An antibody Fv against a heavy metal transporter

The target is a heavy metal transporter from the Parcubacteria group, possibly a single domain of the full protein. Its site is a helical surface bordered by loops.

Target sequence: METMNITISGMHCASCSRLITMDLEDIGVVVKINEQHNTGEIVFDPGKITREKIFDQIRKTGYEARELVS

Starting Fv: VH: QVQLLESGGKLVKPGGSLRLSCAASGFTISEYAMIWIRQAPGKGLEWISYINHDGSYIIYADSLMGRFTISRDNAKNSLYLQMNSLRTEDTAVYYCARNDIERIPGTDKKANQLHWGQGTLVTVSS VL: DIVMTQSPLSLPVTPGEPASISCRSSQSVLLNDGTTFLEWYLQKPGQSPQLLIYLASYRASGVPDRFSGSGSGTDFTLKISRVEAEDAGVYYCMQSFRFPETFGGGTKVEIK

The two are predicted to dock like this:
């Protein structure tokens, strides 16, 4: 299991964070979203799903995300 | 059975304060965002405030001009609206609502909907 | 804010006849995945609003099939194929796409 921190642009609605959460759950990914800061913490198994597929799923929901690199 | 029951509405004078309560039953409020919506007599519906599930993110309608404060007490399964500096134009039925998003059976689509309380009447008059 | 405009404001209908209500949004309420965040509510006299239609065209549980919704983007329609006495009330469209959620001004359906 790995943890990835992301920023999510376009979260401007009451449903935005929940929609992203449910769409990631559909591909087996758990996220904790911070609406105030437009960030998310994603926990996933890199042996089962790639970063690219996670970002593709978020993009299909209609939002843009990128990894926060330290 | 999911229910929301507002209370605390009464007659107050302009410039006064009032605290509304919304008691939830049949579900755990801590899992949901909550909204206050009001309706002036003979008028349409106006969204006034939103609070996310843990209270870390709160939004108000600009028309409130900072006079109202939304809060929640998840341990008491309750939502609140503190109203200060009340004006006659604040006269309305006040509804609390649960912000729902549910999967549509047999599809990959998700429904956004509100579950409304019964409303409580606030009258601001001399 | 997204402005929601309903027409007509008042709609007297004879029982058994059809009714049609229009709602227009000032901006698209369509998400990139095709999801349309447009709801229809009915407020019967003395009651809180009740959900009729979600995602522009899906009937909520327990809503009769005489109610149908259509439209996308910015133009939406609610139709009642044969109006019944219990359908009297004020109909509101609501967008849930962007804060703040906003409502149309309402259409009062009166049964003659």
């Amino acid at each position: 299991m790995e943890t990835m921190n992301i920023t999510i642009s376009g979260m401007h609605c009451a449903s935005c964070s929940r929609l992203i959460t449910m769409d990631l759950e559909d591909i087996g990914v758990v996220v904790k979203i911070n609406e105030q800061h437009n960030t998310g913490e994603i926990v996933f198994d890199p042996g089962k799903i790639t970063r690219e597929k996670i970002f593709d799923q978020i993009r299909k929901t209609g939002y843009e995300a990128r990894e926060l690199v330290s | 059975q999911v229910q929301l029951l507002e209370s605390g509405g009464k007659l107050v004078k302009p410039g006064g304060s009032l605290r509304l309560s919304c008691a939830a039953s049949g579900f755990t409020i801590s899992e949901y965002a909550m909204i206050w919506i009001r309706q002036a007599p003979g008028k349409g519906l106006e969204w006034i405030s939103y609070i996310n599930h843990d209270g870390s993110y709160i939004i108000y309608a600009d028309s409130l001009m900072g006079r109202f404060t939304i809060s929640r007490d998840n341990a008491k399964n309750s939502l609140y609206l503190q109203m200060n500096s009340l004006r006659t134009e604040d006269t309305a039925v006040y509804y609390c609502a649960r912000n729902d998003i549910e999967r549509i059976p047999g599809t990959d689509k998700k429904a956004n909907q509100l579950h409304w309380g019964q409303g409580t009447l606030v009258t601001v008059s001399s | 804010d997204i402005v929601m405009t309903q027409s007509p404001l008042s709609l007297p209908v004879t029982p058994g006849e059809p009714a049609s209500i229009s709602c227009r949004s000032s901006q698209s309420v369509l998400l990139n995945d095709g999801t349309t965040f447009l709801e229809w509510y009915l407020q019967k006299p003395g009651q809180s609003p009740q959900l009729l239609i979600y995602l522009a065209s899906y009937r909520a549980s327990g809503v009769p099939d005489r109610f149908s919704g259509s439209g996308s983007g910015t133009d939406f329609t609610l139709k009642i194929s044969r109006v019944e006495a219990e359908d009297a009330g004020v109909y509101y469209c609501m967008q849930s796409f962007r804060f703040p959620e906003t409502f149309g001004g309402g259409t009062k359906v009166e049964i003659k």

Binder residues carry HC or LC for the heavy or light chain, and residues without a prefix belong to the target. Numbering is sequential along each chain. A target helix presents S15, R18, the hydrophobic L19 and M22, and the acidic D23 and D26. Neighboring loops supply H12, C13, A14, E35, Q36, G62 and Y63.

Every structure and effect described here comes from computational prediction, not measurement. Each variant is compared with the parent sequence, the best design so far, and its mutations are kept only if it improves on that parent.

HC I101Y replaces a CDR-H3 isoleucine that rests against R18, L19 and M22. In terms of predicted binding, it is a step backward from the parent sequence. The model cannot place this variant reliably, so crowding of the helix by the larger ring is only a possible explanation.

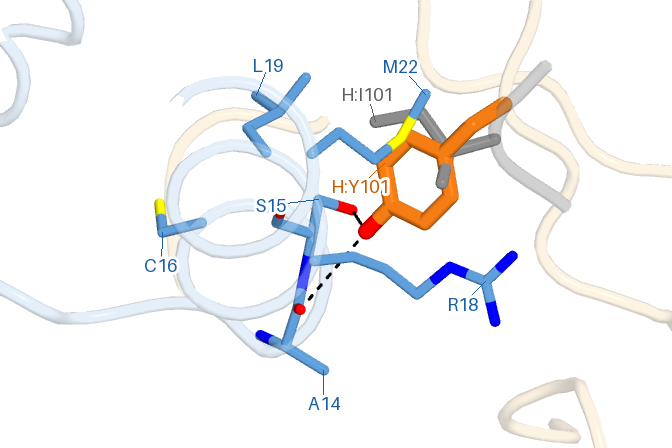
HC I101Y near R18, L19 and M22, with the old side chain gray, the new one orange and target residues blue. Each close-up shows one of several predicted models, with close polar atoms joined by dashes; a bond that most other predictions lack is treated as absent in the text.

LC T35Y changes a CDR-L1 threonine that has no consistent contact with the target. The model estimates that it boosts binding, and it joins the parent sequence. The tyrosine lies against L19, probably covering hydrophobic surface that the short threonine cannot reach.

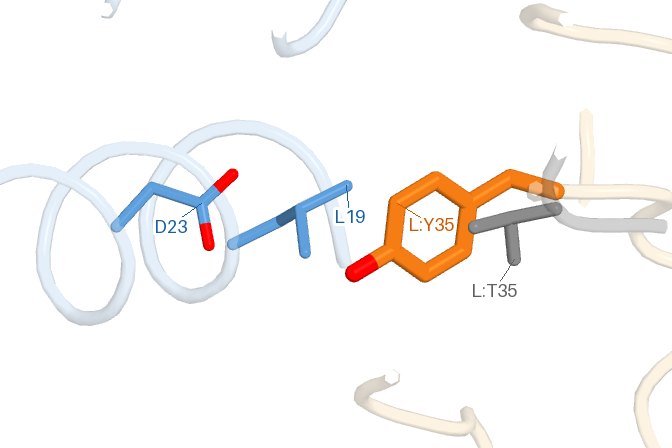
LC T35Y beside L19 and D23.

LC L31H alters a CDR-L1 leucine that sits against G62 and Y63. With this mutation in place, the Fv is predicted to bind far more loosely. Histidine hydrogen bonds to Y63 but leaves G62. Elsewhere LC E101 gains contact with A14, while HC Y50 loses A14 and E35 and LC F99 loses its packing against H12. A polar ring here seems to unsettle distant parts of the interface.

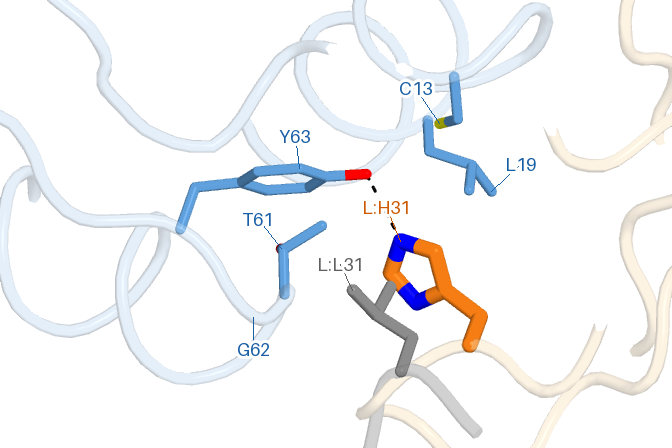
LC L31H with T61, G62 and Y63.

HC N112V removes a CDR-H3 amide that hydrogen bonds to S15. If it is made, binding is expected to be poorer. Valine still touches S15, and HC N99 now supplies a hydrogen bond to it. The serine hydroxyl may simply prefer a polar neighbor at this position.

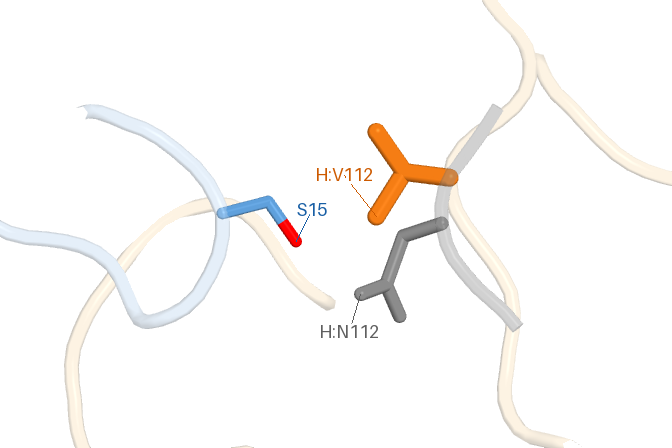
HC N112V next to S15.

HC Y57F/HC R103F/LC L31F spans three loops. In the parent, the tyrosine lies against E35 and Q36, the arginine covers M22 and forms a salt bridge with D26, and the leucine meets G62 and Y63. For predicted binding, the combination is a large step backward. No dependable arrangement of the complex emerges. Phenylalanine cannot form the salt bridge, a plausible cost, but no single mutation can be blamed.

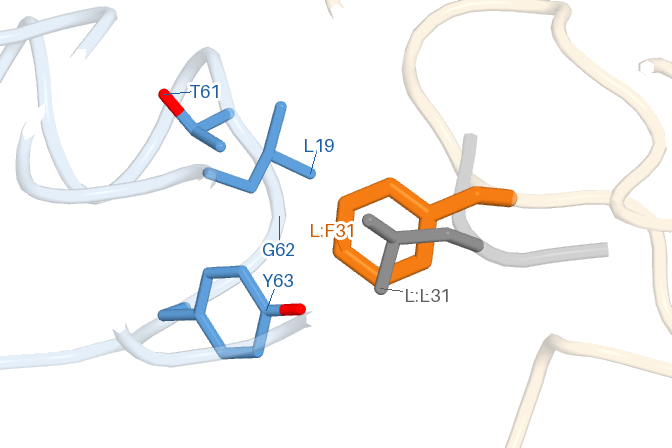
LC L31F, overlaid on the parent's pose, near L19, G62 and Y63.

HC Y50T shortens a CDR-H2 tyrosine that contacts A14 and hydrogen bonds to E35. By the model's estimate, it diminishes binding. Threonine makes no lasting contact with the target, apparently lacking the length to reach either loop.

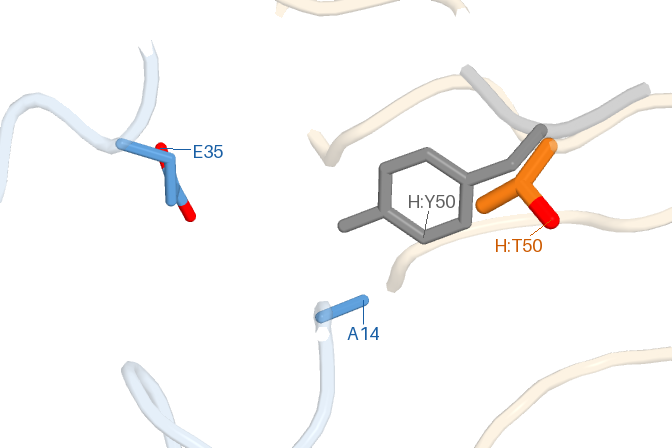
HC Y50T with A14 and E35.

HC R103K/LC F97M changes the arginine that engages M22 and D26, along with a CDR-L3 phenylalanine that grazes H12 and C13. Once both are introduced, the modelled binding is much looser. Methionine keeps the same light contacts, whereas lysine leaves M22 and only brushes D26. This suggests that positive charge alone cannot replace arginine's reach and broad guanidinium group, although the two mutations are not tested separately.

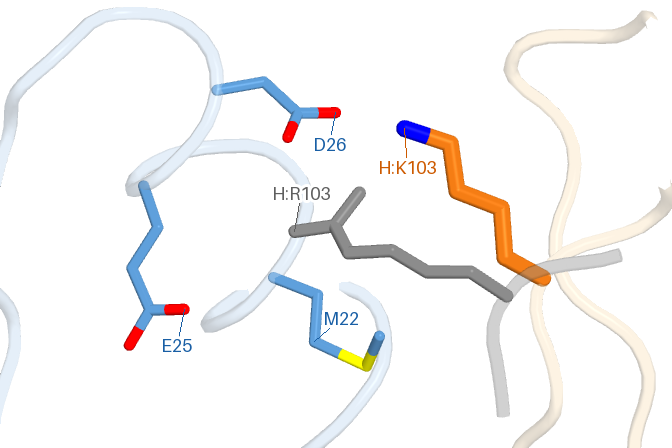
HC R103K near M22, E25 and D26.

HC Y57L/HC R103H replaces the ring lying on E35 and Q36 and the arginine spanning M22 and D26. If both changes are made, predicted binding is far poorer. The modelled complex is too uncertain to show new contacts. Histidine is short and mostly neutral, so it is probably a weak partner for D26, and losing the tyrosine may add to the cost.

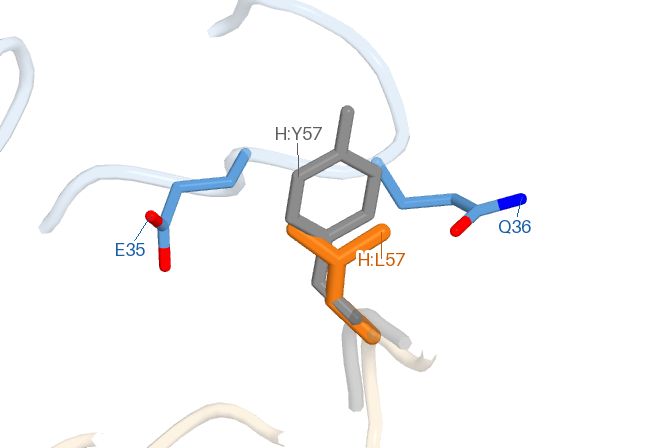
HC Y57L, overlaid on the parent's pose, beside E35 and Q36.

LC L31F/LC F97Y enlarges the leucine at G62 and Y63 and adds a hydroxyl to the ring skimming H12 and C13. In computed binding, the pair falls behind the parent sequence. LC F31 contacts H12 and Y63, and LC Y97 meets H12 with both packing and a backbone hydrogen bond. However, LC Y35 comes away from L19, a hydrophobic loss that may outweigh these additions.

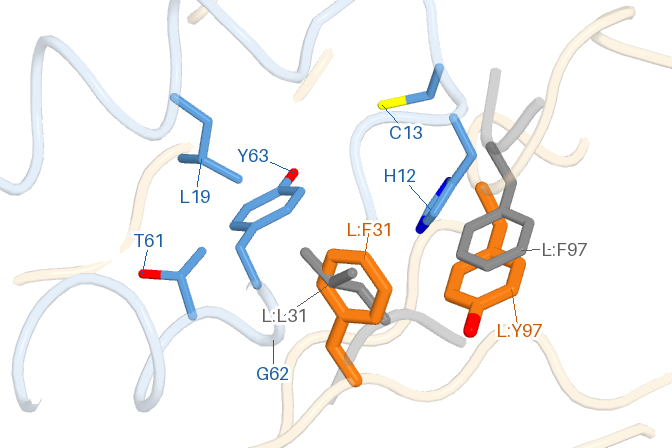
LC L31F/LC F97Y with H12, C13, L19, G62 and Y63.

HC I101Y is now made in the parent carrying LC Y35, where the isoleucine touches S15, R18, L19 and M22. The model estimates weaker binding. Tyrosine hydrogen bonds to the A14 backbone but gives up L19. Although LC F37 gains S15, HC Y50 loses its bond to E35 and LC F99 its packing with H12. The ring appears too large to fit without disturbing other contacts.

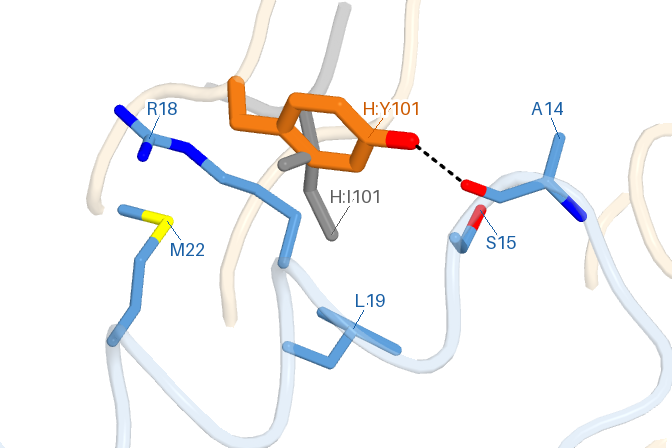
HC I101Y among A14, S15, R18, L19 and M22.

LC F99N replaces a CDR-L3 phenylalanine that covers H12, C13 and A14 and shares a main-chain hydrogen bond with H12. With asparagine there, the Fv is expected to bind more loosely. The main-chain bond and the contacts with C13 and A14 survive, and a bond to the A14 backbone appears, but packing against H12 is lost. A broad ring seems more useful here than an extra polar contact.

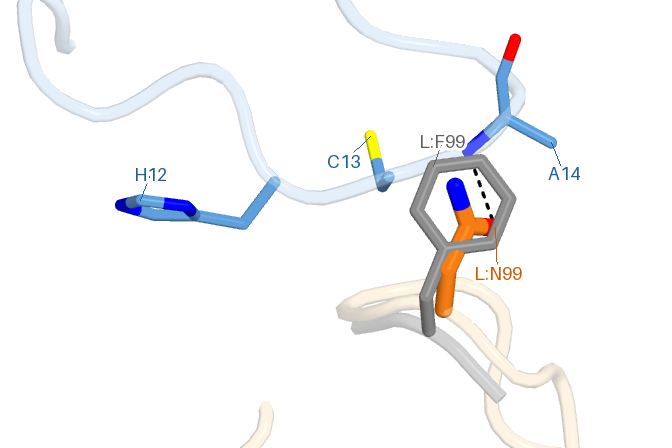
LC F99N beside H12, C13 and A14.

HC H53D/HC I101V changes a CDR-H2 histidine with no regular target contact and trims the isoleucine on S15, R18, L19 and M22. With both made, binding is expected to be better, and both enter the parent sequence. Valine keeps the same helix partners, while aspartate remains out of contact. A smaller branched residue may fit more comfortably, but the contacts neither explain the gain nor assign it to one mutation.

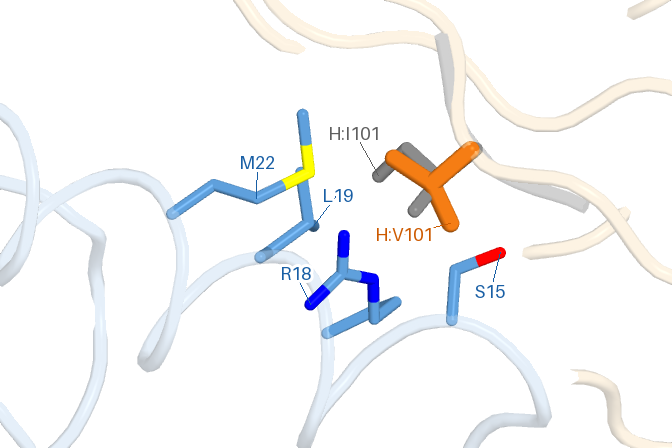
HC I101V with S15, R18, L19 and M22.

HC A33S/LC S96I/LC R98Q alters a CDR-H1 alanine without stable contacts and two CDR-L3 residues, a serine just reaching C13 and an arginine resting on H12. In terms of predicted binding, this improves on the parent sequence, and all three are carried forward. HC S33 brushes A14, LC I96 lightly meets C13 and S15, and LC Q98 stays on H12. HC N112 loses its hydrogen bond to S15, so that bond appears dispensable. Better filling around the H12 loop or removal of a positive charge could help, though these faint contacts do not settle the cause.

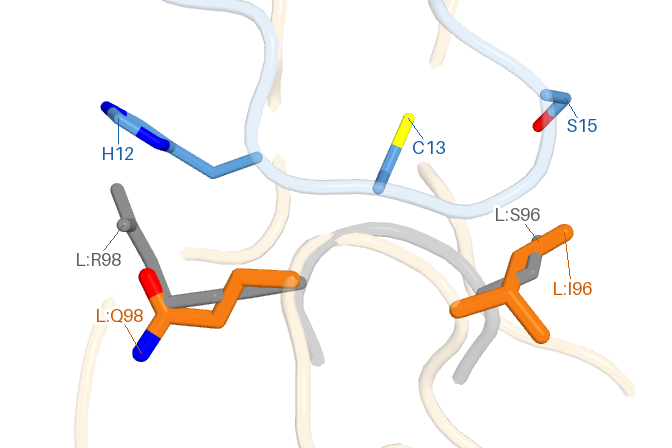
LC S96I/LC R98Q near H12, C13 and S15.

HC K110P/LC I96V/LC E101N replaces a CDR-H3 lysine that lies on M22 and forms salt bridges with D23 and D26. The isoleucine lightly touches C13 and S15, and the glutamate grazes A14. The model estimates sharply diminished binding and gives no trustworthy placement. Proline removes the charge and restricts the backbone, making it the likeliest cause, though its effect is not isolated.

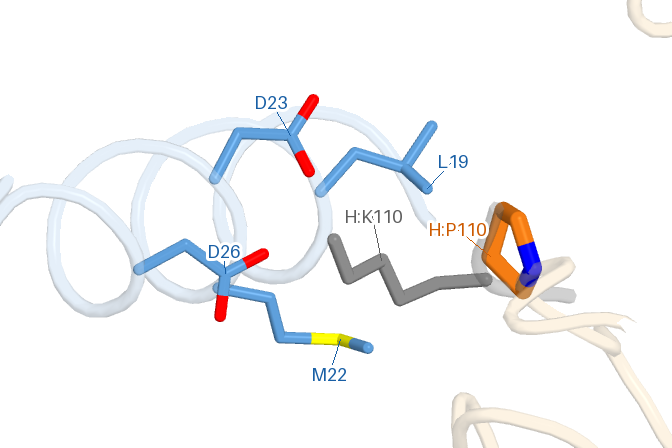
HC K110P with L19, M22, D23 and D26.

HC Y57F/HC V101P/LC F97Y changes the tyrosine on E35 and Q36, the valine on S15, R18 and M22, and the phenylalanine at the edge of H12 and C13. Carrying these mutations, the Fv is predicted to bind much more loosely. HC F57 keeps its partners, LC Y97 gains packing and a backbone hydrogen bond with H12, and HC D54 forms a salt bridge with K32. HC P101 retains only R18, so reduced contact with the helix may be the main cost within this combination.

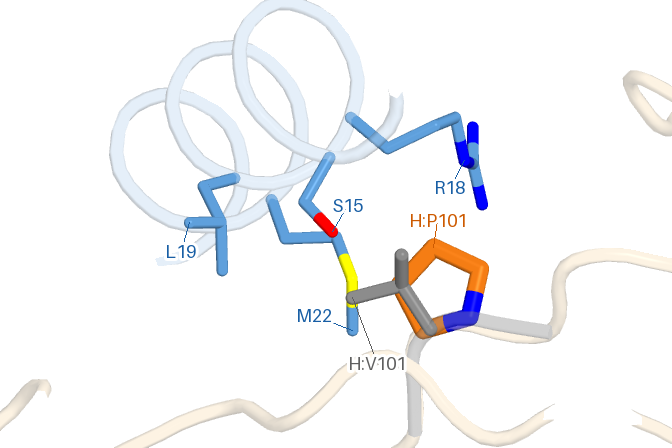
HC V101P beside S15, R18, L19 and M22.

HC Y50F/HC E102D/LC E101A removes the hydroxyl from the tyrosine joining A14 and E35, and shortens glutamates that skim M22 and A14, respectively. If these are made, binding is expected to be far poorer. HC F50 keeps A14 but cannot hydrogen bond to E35, HC D102 still skims M22, and LC A101 falls out of contact. HC V101 and HC K110 reach L19 and HC N112 bonds to S15, without making up the difference. The missing hydroxyl is a reasonable suspect, but the other mutations may share responsibility.

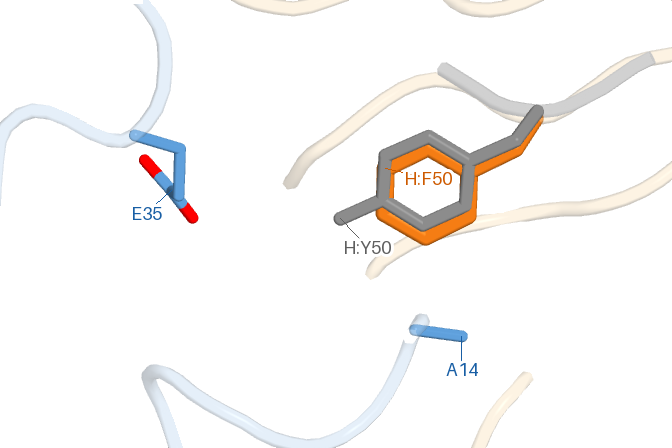
HC Y50F near A14 and E35.

HC N112V/LC F99M replaces the asparagine, now only lightly touching S15, and the phenylalanine over H12, C13 and A14. For computed binding, this is a setback relative to the parent sequence. Valine grazes S15 and L19, while methionine keeps C13, A14 and the main-chain bond but no longer lies against H12. Elsewhere HC S33 bonds to the A14 backbone, HC R103 pairs with E25, HC V101 trades S15 for L19, and LC F37 leaves L19. The lost H12 packing echoes LC F99N, but HC N112V is also unfavorable alone in an earlier parent, so either could contribute.

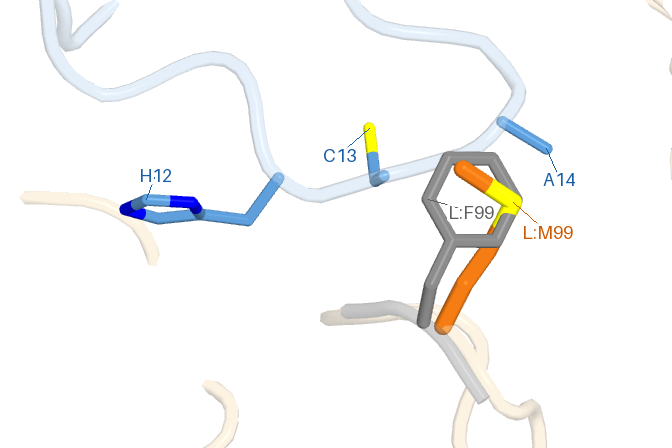
LC F99M with H12, C13 and A14.

The best design overall carries HC A33S/HC H53D/HC I101V and LC T35Y/LC S96I/LC R98Q. It is predicted to bind far better than the starting Fv, and its interface is modelled with confidence.

Final Fv: VH: QVQLLESGGKLVKPGGSLRLSCAASGFTISEYSMIWIRQAPGKGLEWISYINDDGSYIIYADSLMGRFTISRDNAKNSLYLQMNSLRTEDTAVYYCARNDVERIPGTDKKANQLHWGQGTLVTVSS VL: DIVMTQSPLSLPVTPGEPASISCRSSQSVLLNDGYTFLEWYLQKPGQSPQLLIYLASYRASGVPDRFSGSGSGTDFTLKISRVEAEDAGVYYCMQIFQFPETFGGGTKVEIK

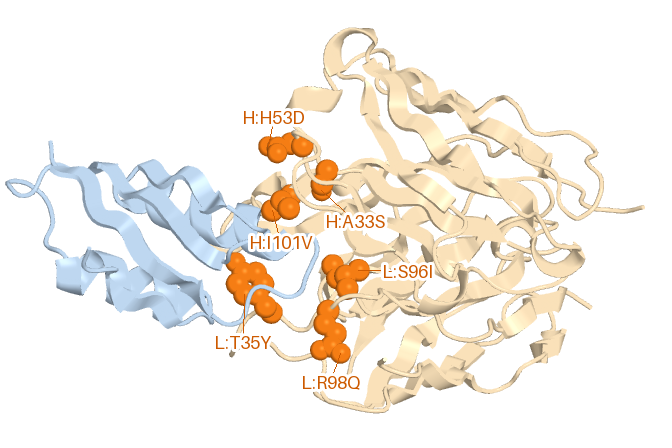
The final complex, with the target pale blue, the binder pale orange and side chains that differ from the start as orange spheres.

Along the target helix, the predictions favor a compact, branched hydrophobic residue at HC 101 and aromatic rings at LC 35 and LC 37 to cover L19. They also favor long basic side chains across M22, with HC R103 pairing with D26 and HC K110 with both D23 and D26. At the loops, they favor HC Y50 and HC N52 as hydrogen bond partners for E35, HC Y57 against E35 and Q36, and LC L31 against G62 and Y63. LC F99 supplies a ring and a main-chain bond at H12, with LC Q98 alongside.

The predictions disfavor tyrosine at HC 101, threonine at HC 50, valine at HC 112, and the polar replacements tried at LC 31 and LC 99. Proline at HC 101 or HC 110 and replacements of HC R103 also look unfavorable, though that evidence comes only from combined mutations. Against this target, a new hydrogen bond tends not to improve predicted binding when it comes at the expense of existing packing.